Editing a nanobody against ribonuclease P protein component 4

The target was ribonuclease P protein component 4 from Methanosarcina barkeri: MSRIARKQQKNLIQAIAIQRMWRLFELAKSEYAEHPDRSERYVQLIRNISMRNRMSIPREIKNRICKHCYAFLVPGNNARYRLKDGYIVVSCQRCGKEMRYPYKKLK

The starting binder was this nanobody, numbered sequentially along its chain: QLQLVESGGGLVQAGGSMRLSCAASGTISDFLMGWHRQAPGKQRELVAKIIFGSTAYDDSVKGRFTISRDNTKNTVYLQMNSLKVEDTAVYYCAALTLDRMEYDYWGQGTQVTVSS

Predicted complex (target, then binder):
């Protein structure tokens, strides 16, 4: 396989993987109210795609996944959001750990 | 698509009080809601933010302004006390989505004019 062909195949594999992660994320959001267990499973599938392909999860998706226990974060349900000293502080109710997002960069 | 409509602005004397309202077209419980303002010739600046009852304020309004929300009415309020001429601006309601961490929705603004 030529160097150009290997590059084109890698680009296609990455595009398919990103597309799959986005579809699973939309499913996790849309199904949470009626089927929260399915939403958790969709998040695990997103992580599996990311690990198998050695790819970063898109930031928008990553912001809704607990960095510690990988729960699907649903504001006001299993995640508490607070403002503190220039940050949004997110407490995951499943594992009790916190994540911090600078709100001055939240434009 | 969330739509935001501000109301309650107008003319007030310095030292007076005014309450702004921001009515949302849908559920706001999982948004960070905020008030920004823009005075003539100045950049838009944050005034106050609220998410689930946690609040933050710009130093220039601390102790004078109070942000609050009523999720059953999908409405955010800004109670402004001890108003100063410097508070004269167009006040905008905004909503930040927590998955994007960006202000995606803005109201049209309501004018507040503080006279001496």
């Amino acid at each position: 396989m030529s160097r150009i062909a290997r590059k084109q195949q890698k680009n296609l594999i990455q595009a398919i993987a990103i597309q799959r992660m986005w579809r699973l994320f939309e499913l996790a959001k849309s199904e949470y109210a009626e089927h929260p267990d399915r939403s958790e499973r969709y998040v695990q599938l997103i992580r599996n795609i990311s690990m198998r392909n050695r790819m970063s999860i898109p930031r928008e998706i990553k912001n809704r996944i607990c960095k510690h226990c990988y729960a699907f974060l649903v504001p006001g349900n299993n995640a508490r959001y607070r403002l503190k000293d220039g940050y949004i502080v997110v407490s995951c109710q499943r594992c009790g750990k916190e994540m911090r997002y600078p709100y001055k960069k939240l434009k | 698509q969330l739509q935001l409509v501000e109301s309650g602005g107008g003319l007030v004397q310095a030292g007076g009080s005014m309450r702004l309202s921001c009515a949302a077209s849908g559920t706001i419980s999982d948004f960070l809601m905020g008030w920004h303002r823009q005075a003539p010739g100045k950049q838009r600046e944050l005034v106050a933010k609220i998410i689930f009852g946690s609040t933050a304020y710009d130093d220039s309004v601390k102790g004078r302004f109070t942000i609050s929300r009523d999720n059953t009415k999908n409405t955010v309020y800004l109670q402004m006390n001890s108003l100063k001429v410097e508070d004269t601006a167009v006040y905008y309601c905004a909503a930040l989505t927590l998955d994007r961490m960006e202000y995606d929705y803005w109201g049209q603004g309501t004018q507040v004019t503080v006279s001496s």

All structures and binding changes described here were predicted by computation, and none was measured.

The first candidate put threonine in place of Asp99 and aspartate in place of Glu102, both in the binder's CDR3 loop. Asp99 had formed a salt bridge with target Lys29, rested against Glu60 and Arg64, and made a backbone hydrogen bond to Asn63. Glu102 had no stable contact. In the model, this variant looked like a far worse binder than the parent sequence, the best design so far. It could not be placed reliably on the target. Loss of the negative charge beside Lys29 was a plausible cause, though the edits were not separated.

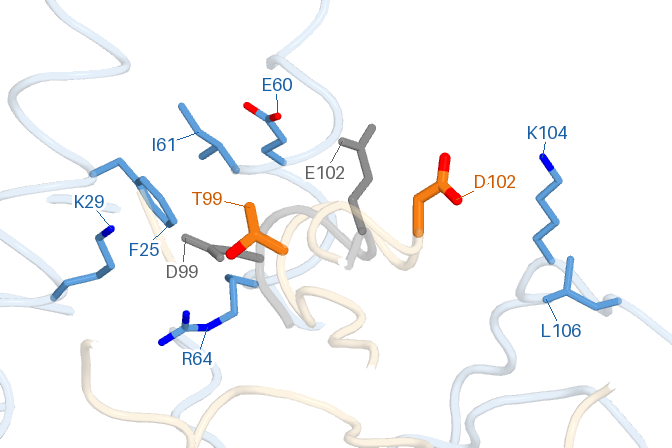
Binder Thr99 and Asp102 with target Lys29, Glu60, Arg64 and Lys104, with old side chains gray, new ones orange and target residues blue. Only one of the repeated predictions is pictured each time, with dashes for its possible hydrogen bonds; the text counts only contacts that most of the models share.

The next candidate had alanine in place of Ser54 in CDR2 and lysine in place of Leu96 in CDR3. Ser54 had touched target Arg82 and Leu83 and hydrogen-bonded to the Leu83 backbone, while Leu96 had no consistent partner. In silico, the pair lowered affinity sharply. No dependable complex emerged. Alanine lacks serine's hydroxyl, so a lost hydrogen bond may have mattered, as may a new positive charge near a basic target.

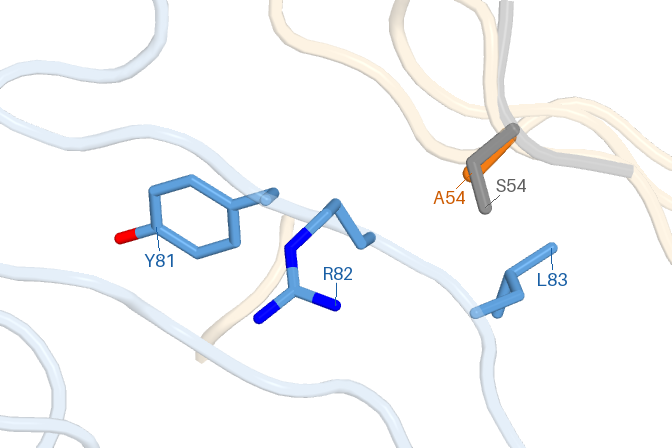
Alanine in place of Ser54, overlaid on the parent complex with target Tyr81, Arg82 and Leu83.

Valine was then put in place of Phe52, whose ring in CDR2 had lain against target Pro75, Gly76 and Tyr81. If tested, this candidate was expected to come out behind the parent sequence. Valine reached only Gly76. Binder Leu96 gained a contact with target Ile88, but binder Leu32, Lys49 and Ile51 lost theirs with target Ile88, Tyr103 and Leu83, respectively. The smaller side chain apparently gave up the ring's packing without offering an interaction in return.

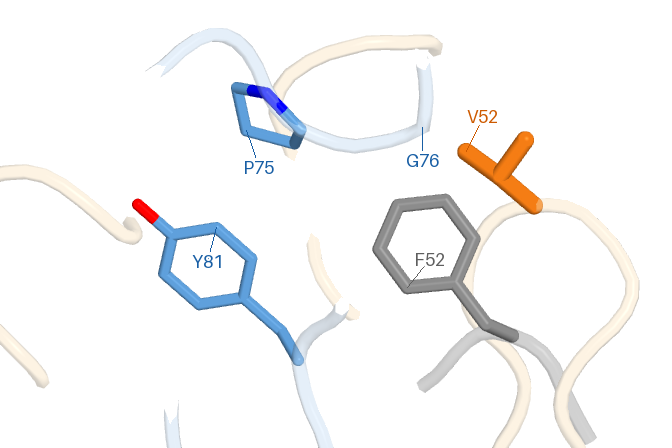
Valine in place of Phe52, with target Pro75, Gly76 and Tyr81.

Another candidate carried tryptophan in place of Glu102, the CDR3 residue without a stable target contact. Predicted affinity stood below that of the parent sequence. The binding geometry was uncertain, and the contacts did not explain the loss.

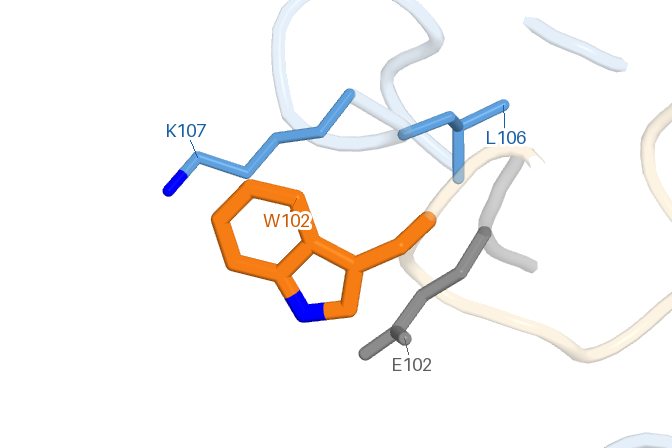
Tryptophan in place of Glu102, overlaid on the parent complex with target Leu106 and Lys107.

Tryptophan next went in place of both Ser54 and Ala56 in CDR2. The serine had bonded to the backbone of target Leu83, a residue the alanine only grazed. Computed against the parent sequence, the outcome was strongly negative for binding. The model settled on no clear arrangement. Two large rings may have crowded a place where small residues let the loop approach the target strand, and the serine hydroxyl was gone too.

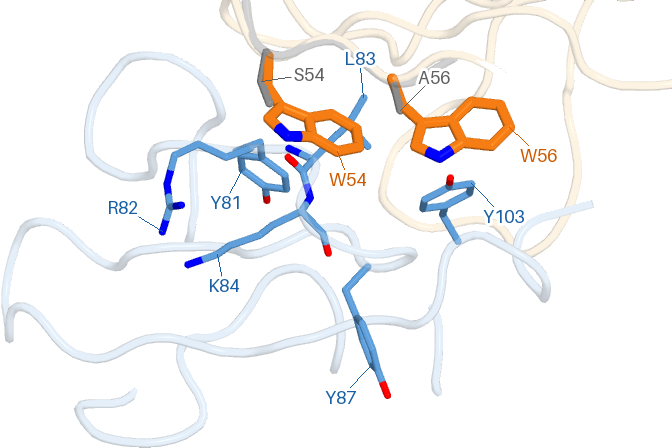
Tryptophans in place of Ser54 and Ala56, overlaid on the parent complex with target Arg82, Leu83, Lys84 and Tyr87.

The following edit was tyrosine in place of Arg100, a CDR3 residue that had leaned on target Glu60 and formed a salt bridge with it. The variant showed poorer predicted binding. Its contacts could not be assigned with confidence, but a neutral tyrosine cannot form that salt bridge, which offered a likely reason.

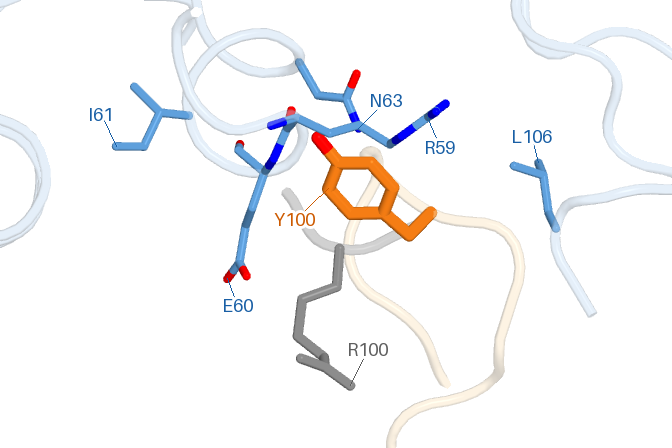
Tyrosine in place of Arg100, overlaid on the parent complex with target Arg59, Glu60 and Asn63.

Alanine in place of Ile50 in CDR2 came together with serine in place of Leu98 in CDR3. Ile50 had only brushed target Leu83, whereas Leu98 had nestled against Pro75 and Tyr81. The modelled candidate looked like a much weaker binder than the parent sequence. It had no well-defined position on the target. A small polar serine would cover those two rings poorly, although trimming Ile50 could also have loosened the nanobody's own structure.

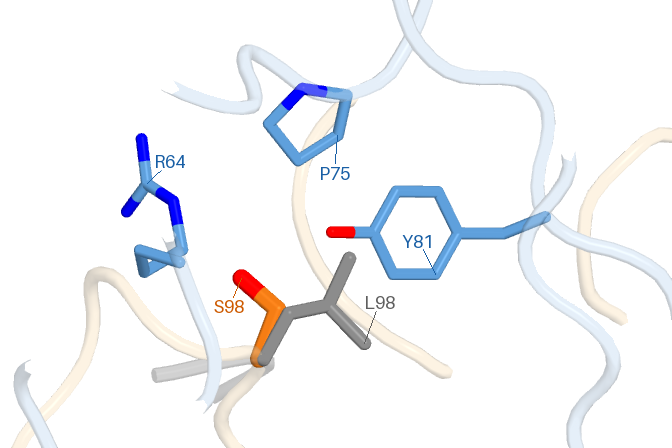
Serine in place of Leu98, overlaid on the parent complex with target Arg64, Pro75 and Tyr81.

The next candidate combined tyrosine in place of Asp30 in CDR1 with threonine in place of Asp99. Asp30 had touched target Pro75, and Asp99 had paired with Lys29. In silico, affinity fell steeply. No trustworthy complex was obtained. Both candidates containing Thr99 had now fared badly, which cast suspicion on the missing carboxylate, but each had carried a second edit.

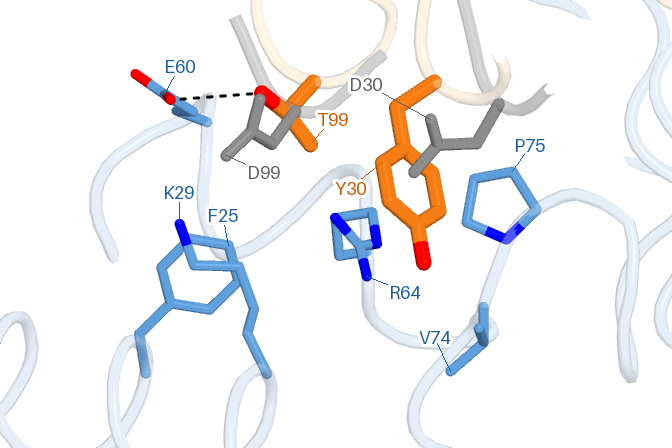
Tyrosine in place of Asp30 and threonine in place of Asp99, with target Lys29, Arg64 and Pro75.

Leucine was then tried in place of Met101, a CDR3 residue lying against target Tyr101. In a test, this candidate was expected to finish about level with the parent sequence. Leucine kept the tyrosine contact and added one with target Asn63, so one hydrophobic side chain seemed to stand in for another of similar size. The edit was not retained.

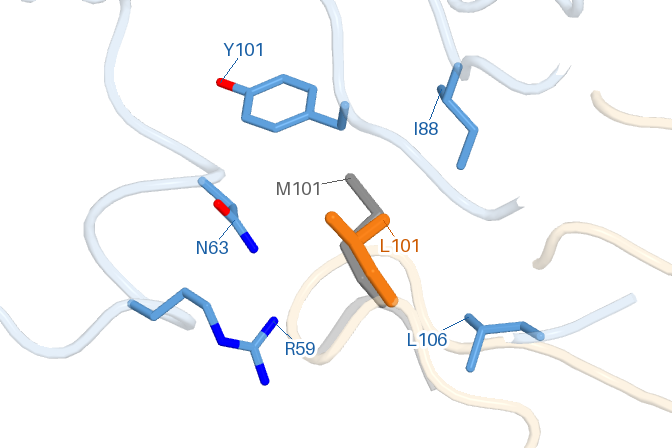
Leucine in place of Met101, with target Asn63, Ile88 and Tyr101.

Back in CDR2, tyrosine went in place of Ile51, which had lain along target Tyr81, Arg82 and Leu83. Computed affinity stood below that of the parent sequence. The new ring could not be located reliably. It may have been too bulky for a site that isoleucine filled closely.

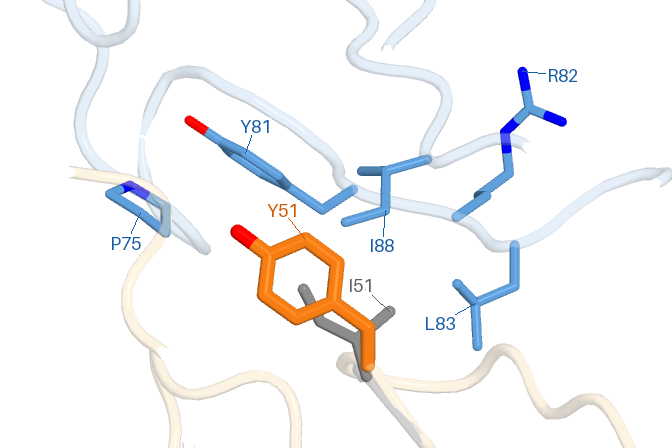
Tyrosine in place of Ile51, overlaid on the parent complex with target Tyr81, Arg82 and Leu83.

A further candidate had arginine in place of Ile50 and serine in place of Ile51. The first isoleucine had scarcely reached target Leu83, while the second had covered the strand from Tyr81 to Leu83. The computed comparison with the parent sequence was heavily unfavorable for binding. No convincing bound structure resulted. Serine probably sacrificed hydrophobic packing, and arginine may have been hard to accommodate. The starting design was still the parent sequence.

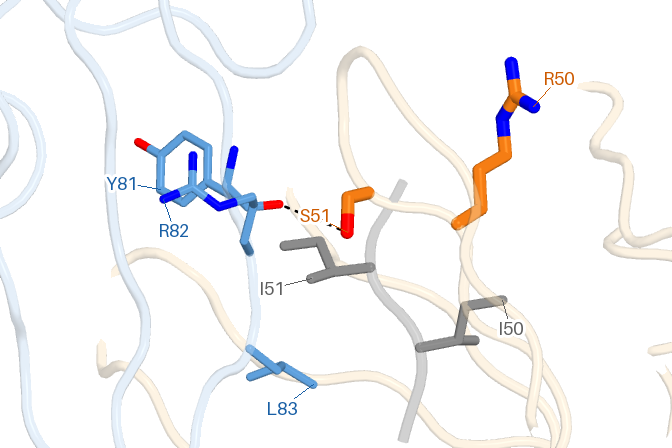
Arginine in place of Ile50 and serine in place of Ile51, with target Tyr81, Arg82 and Leu83.

Aspartate was next put in place of both Phe52 and Ala56. Phe52 had covered target Pro75, Gly76 and Tyr81, and Ala56 had made glancing contact with Leu83. This variant showed better predicted binding, and it became the parent sequence. Asp52 stayed against Tyr81 and hydrogen-bonded to its backbone, Asp56 remained marginal, and binder Met101 gained a contact with target Tyr103. Unlike valine, aspartate could repay the lost ring with a polar bond. Extra negative charge may also have suited this basic target, so neither edit could take sole credit.

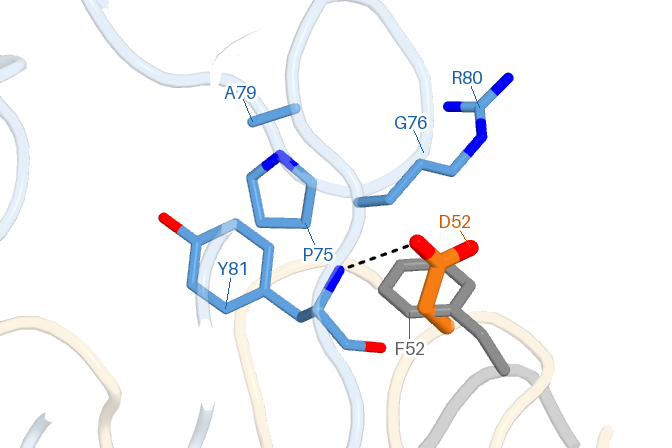
Aspartate in place of Phe52, with target Gly76, Arg80 and Tyr81.

On that background came threonine in place of Ile51 and arginine in place of Ser54. Ile51 had contacted target Tyr81 and Leu83, while Ser54 had touched Arg82 and bonded to the Leu83 backbone. If tested, the candidate was predicted to trail the parent sequence. The binder shifted, leaving Thr51 hardly touching Tyr81 and Arg54 against the like charge of target Arg80. Binder Arg100 made a backbone hydrogen bond to target Arg59 but also approached its positive charge. Among other changes, the hydrogen bond from binder Lys49 to target Tyr103 disappeared. Repulsion and a looser hold on the strand probably both contributed.

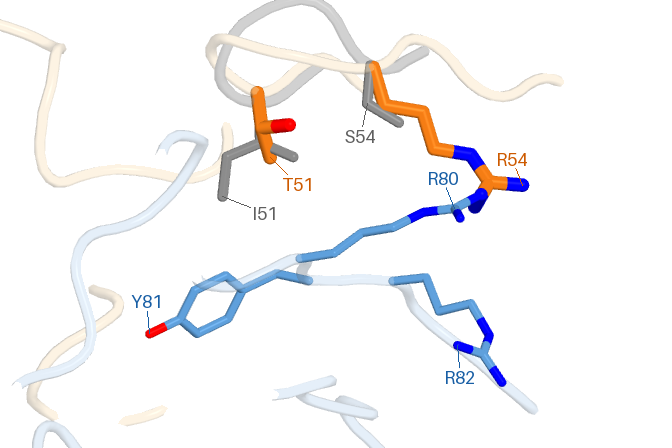
Threonine in place of Ile51 and arginine in place of Ser54, with target Arg80, Tyr81 and Arg82 and the old binder overlaid on the new complex.

Isoleucine in place of Ser29 in CDR1 was then paired with leucine in place of Met101. Ser29 had skimmed target Pro75. In this parent sequence, Met101 had touched target Ile88, Tyr101 and Tyr103 and shared a backbone hydrogen bond with Lys104. Predicted affinity stood above that of the parent sequence, and both edits were carried forward. Ile29 still only skimmed Pro75, Leu101 kept just the Tyr103 contact, and binder His36 lost touch with target Leu106, so the contacts did not account for the gain. Leu101 alone had been neutral, hinting at a role for Ile29, but the background had since changed.

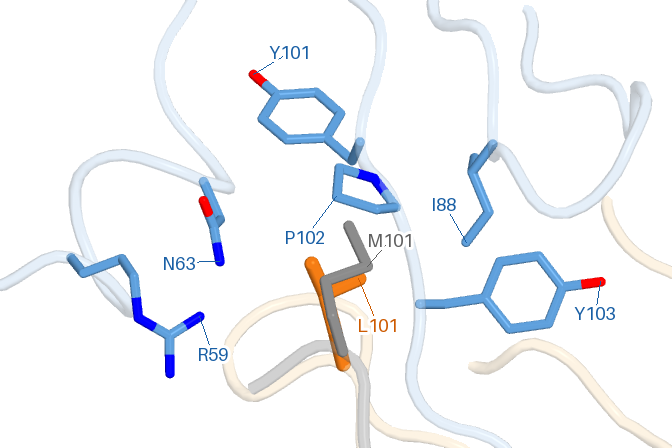
Leucine in place of Met101, with target Ile88, Tyr101 and Tyr103.

The next edit was glutamate in place of Asp99, which had sat against target Phe25 and Glu60, paired with Lys29 and made a backbone hydrogen bond to Asn63. Computed against the parent sequence, the outcome was positive for binding, and the edit was kept. Glu99 preserved those interactions and added packing and a salt bridge with target Arg64, while binder Leu32 gained a contact with target Tyr103. The extra methylene group probably let one carboxylate reach both positive side chains.

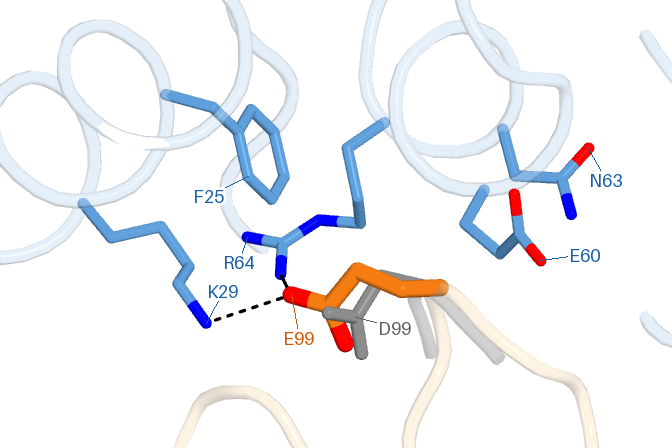
Glutamate in place of Asp99, with target Phe25, Lys29, Glu60, Asn63 and Arg64.

Another candidate put glycine in place of Ser54 and leucine in place of Glu99. Ser54 had bonded to the backbone of target Leu83, and Glu99 had bridged Lys29 and Arg64. The variant showed far poorer modelled binding. It yielded no reliable complex. Glycine has no hydroxyl and leucine no charge, so two separate polar anchors had probably been removed together.

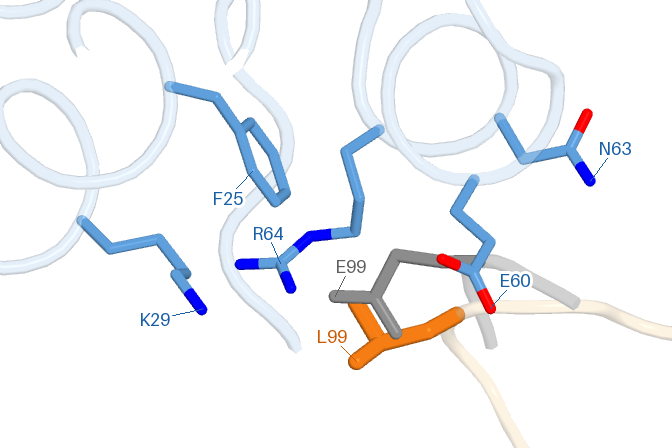
Leucine in place of Glu99, with target Phe25, Lys29 and Arg64.

The best design overall carried Ile29, Asp52, Asp56, Glu99 and Leu101, and was predicted to bind far better than the start. Its sequence was: QLQLVESGGGLVQAGGSMRLSCAASGTIIDFLMGWHRQAPGKQRELVAKIIDGSTDYDDSVKGRFTISRDNTKNTVYLQMNSLKVEDTAVYYCAALTLERLEYDYWGQGTQVTVSS

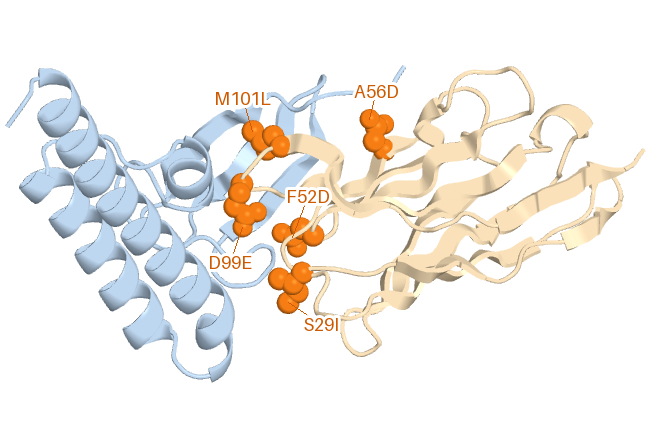
The whole final complex, with the target pale blue, the binder pale orange and side chains that differ from the start as orange spheres.

In this confidently modelled interface, CDR2 held the target strand from Arg80 to Leu83. There the predictions favored a medium-sized hydrophobic residue at binder position 51 and short hydrogen-bonding side chains nearby: Asp52 for the backbone of target Gly76 and Tyr81, and Ser54 for that of Leu83. At the target's helices they favored an acid at binder position 99, preferably glutamate, to reach Lys29 and Arg64. Binder Asp30 also paired with Arg64.

Hydrophobic packing completed the site. Binder Leu98 covered target Pro75 and Tyr81, binder Leu32 and Lys49 met target Leu83 and Tyr103, and binder Leu101 met target Tyr101 and Tyr103. Binder His36, Tyr103 and Trp106 gathered around target Leu106. The predictions argued against bulky or small polar residues at 51, valine at 52, tyrosine at 100 and tryptophan at 102. On the evidence of paired edits, they also disfavored replacing Ser54, shrinking Leu98, neutralizing position 99 or adding positive charge to CDR2. Overall, they favored a binder that met this basic surface with well-placed acids, hydrogen bonds to its exposed backbone and closely fitting aliphatic side chains.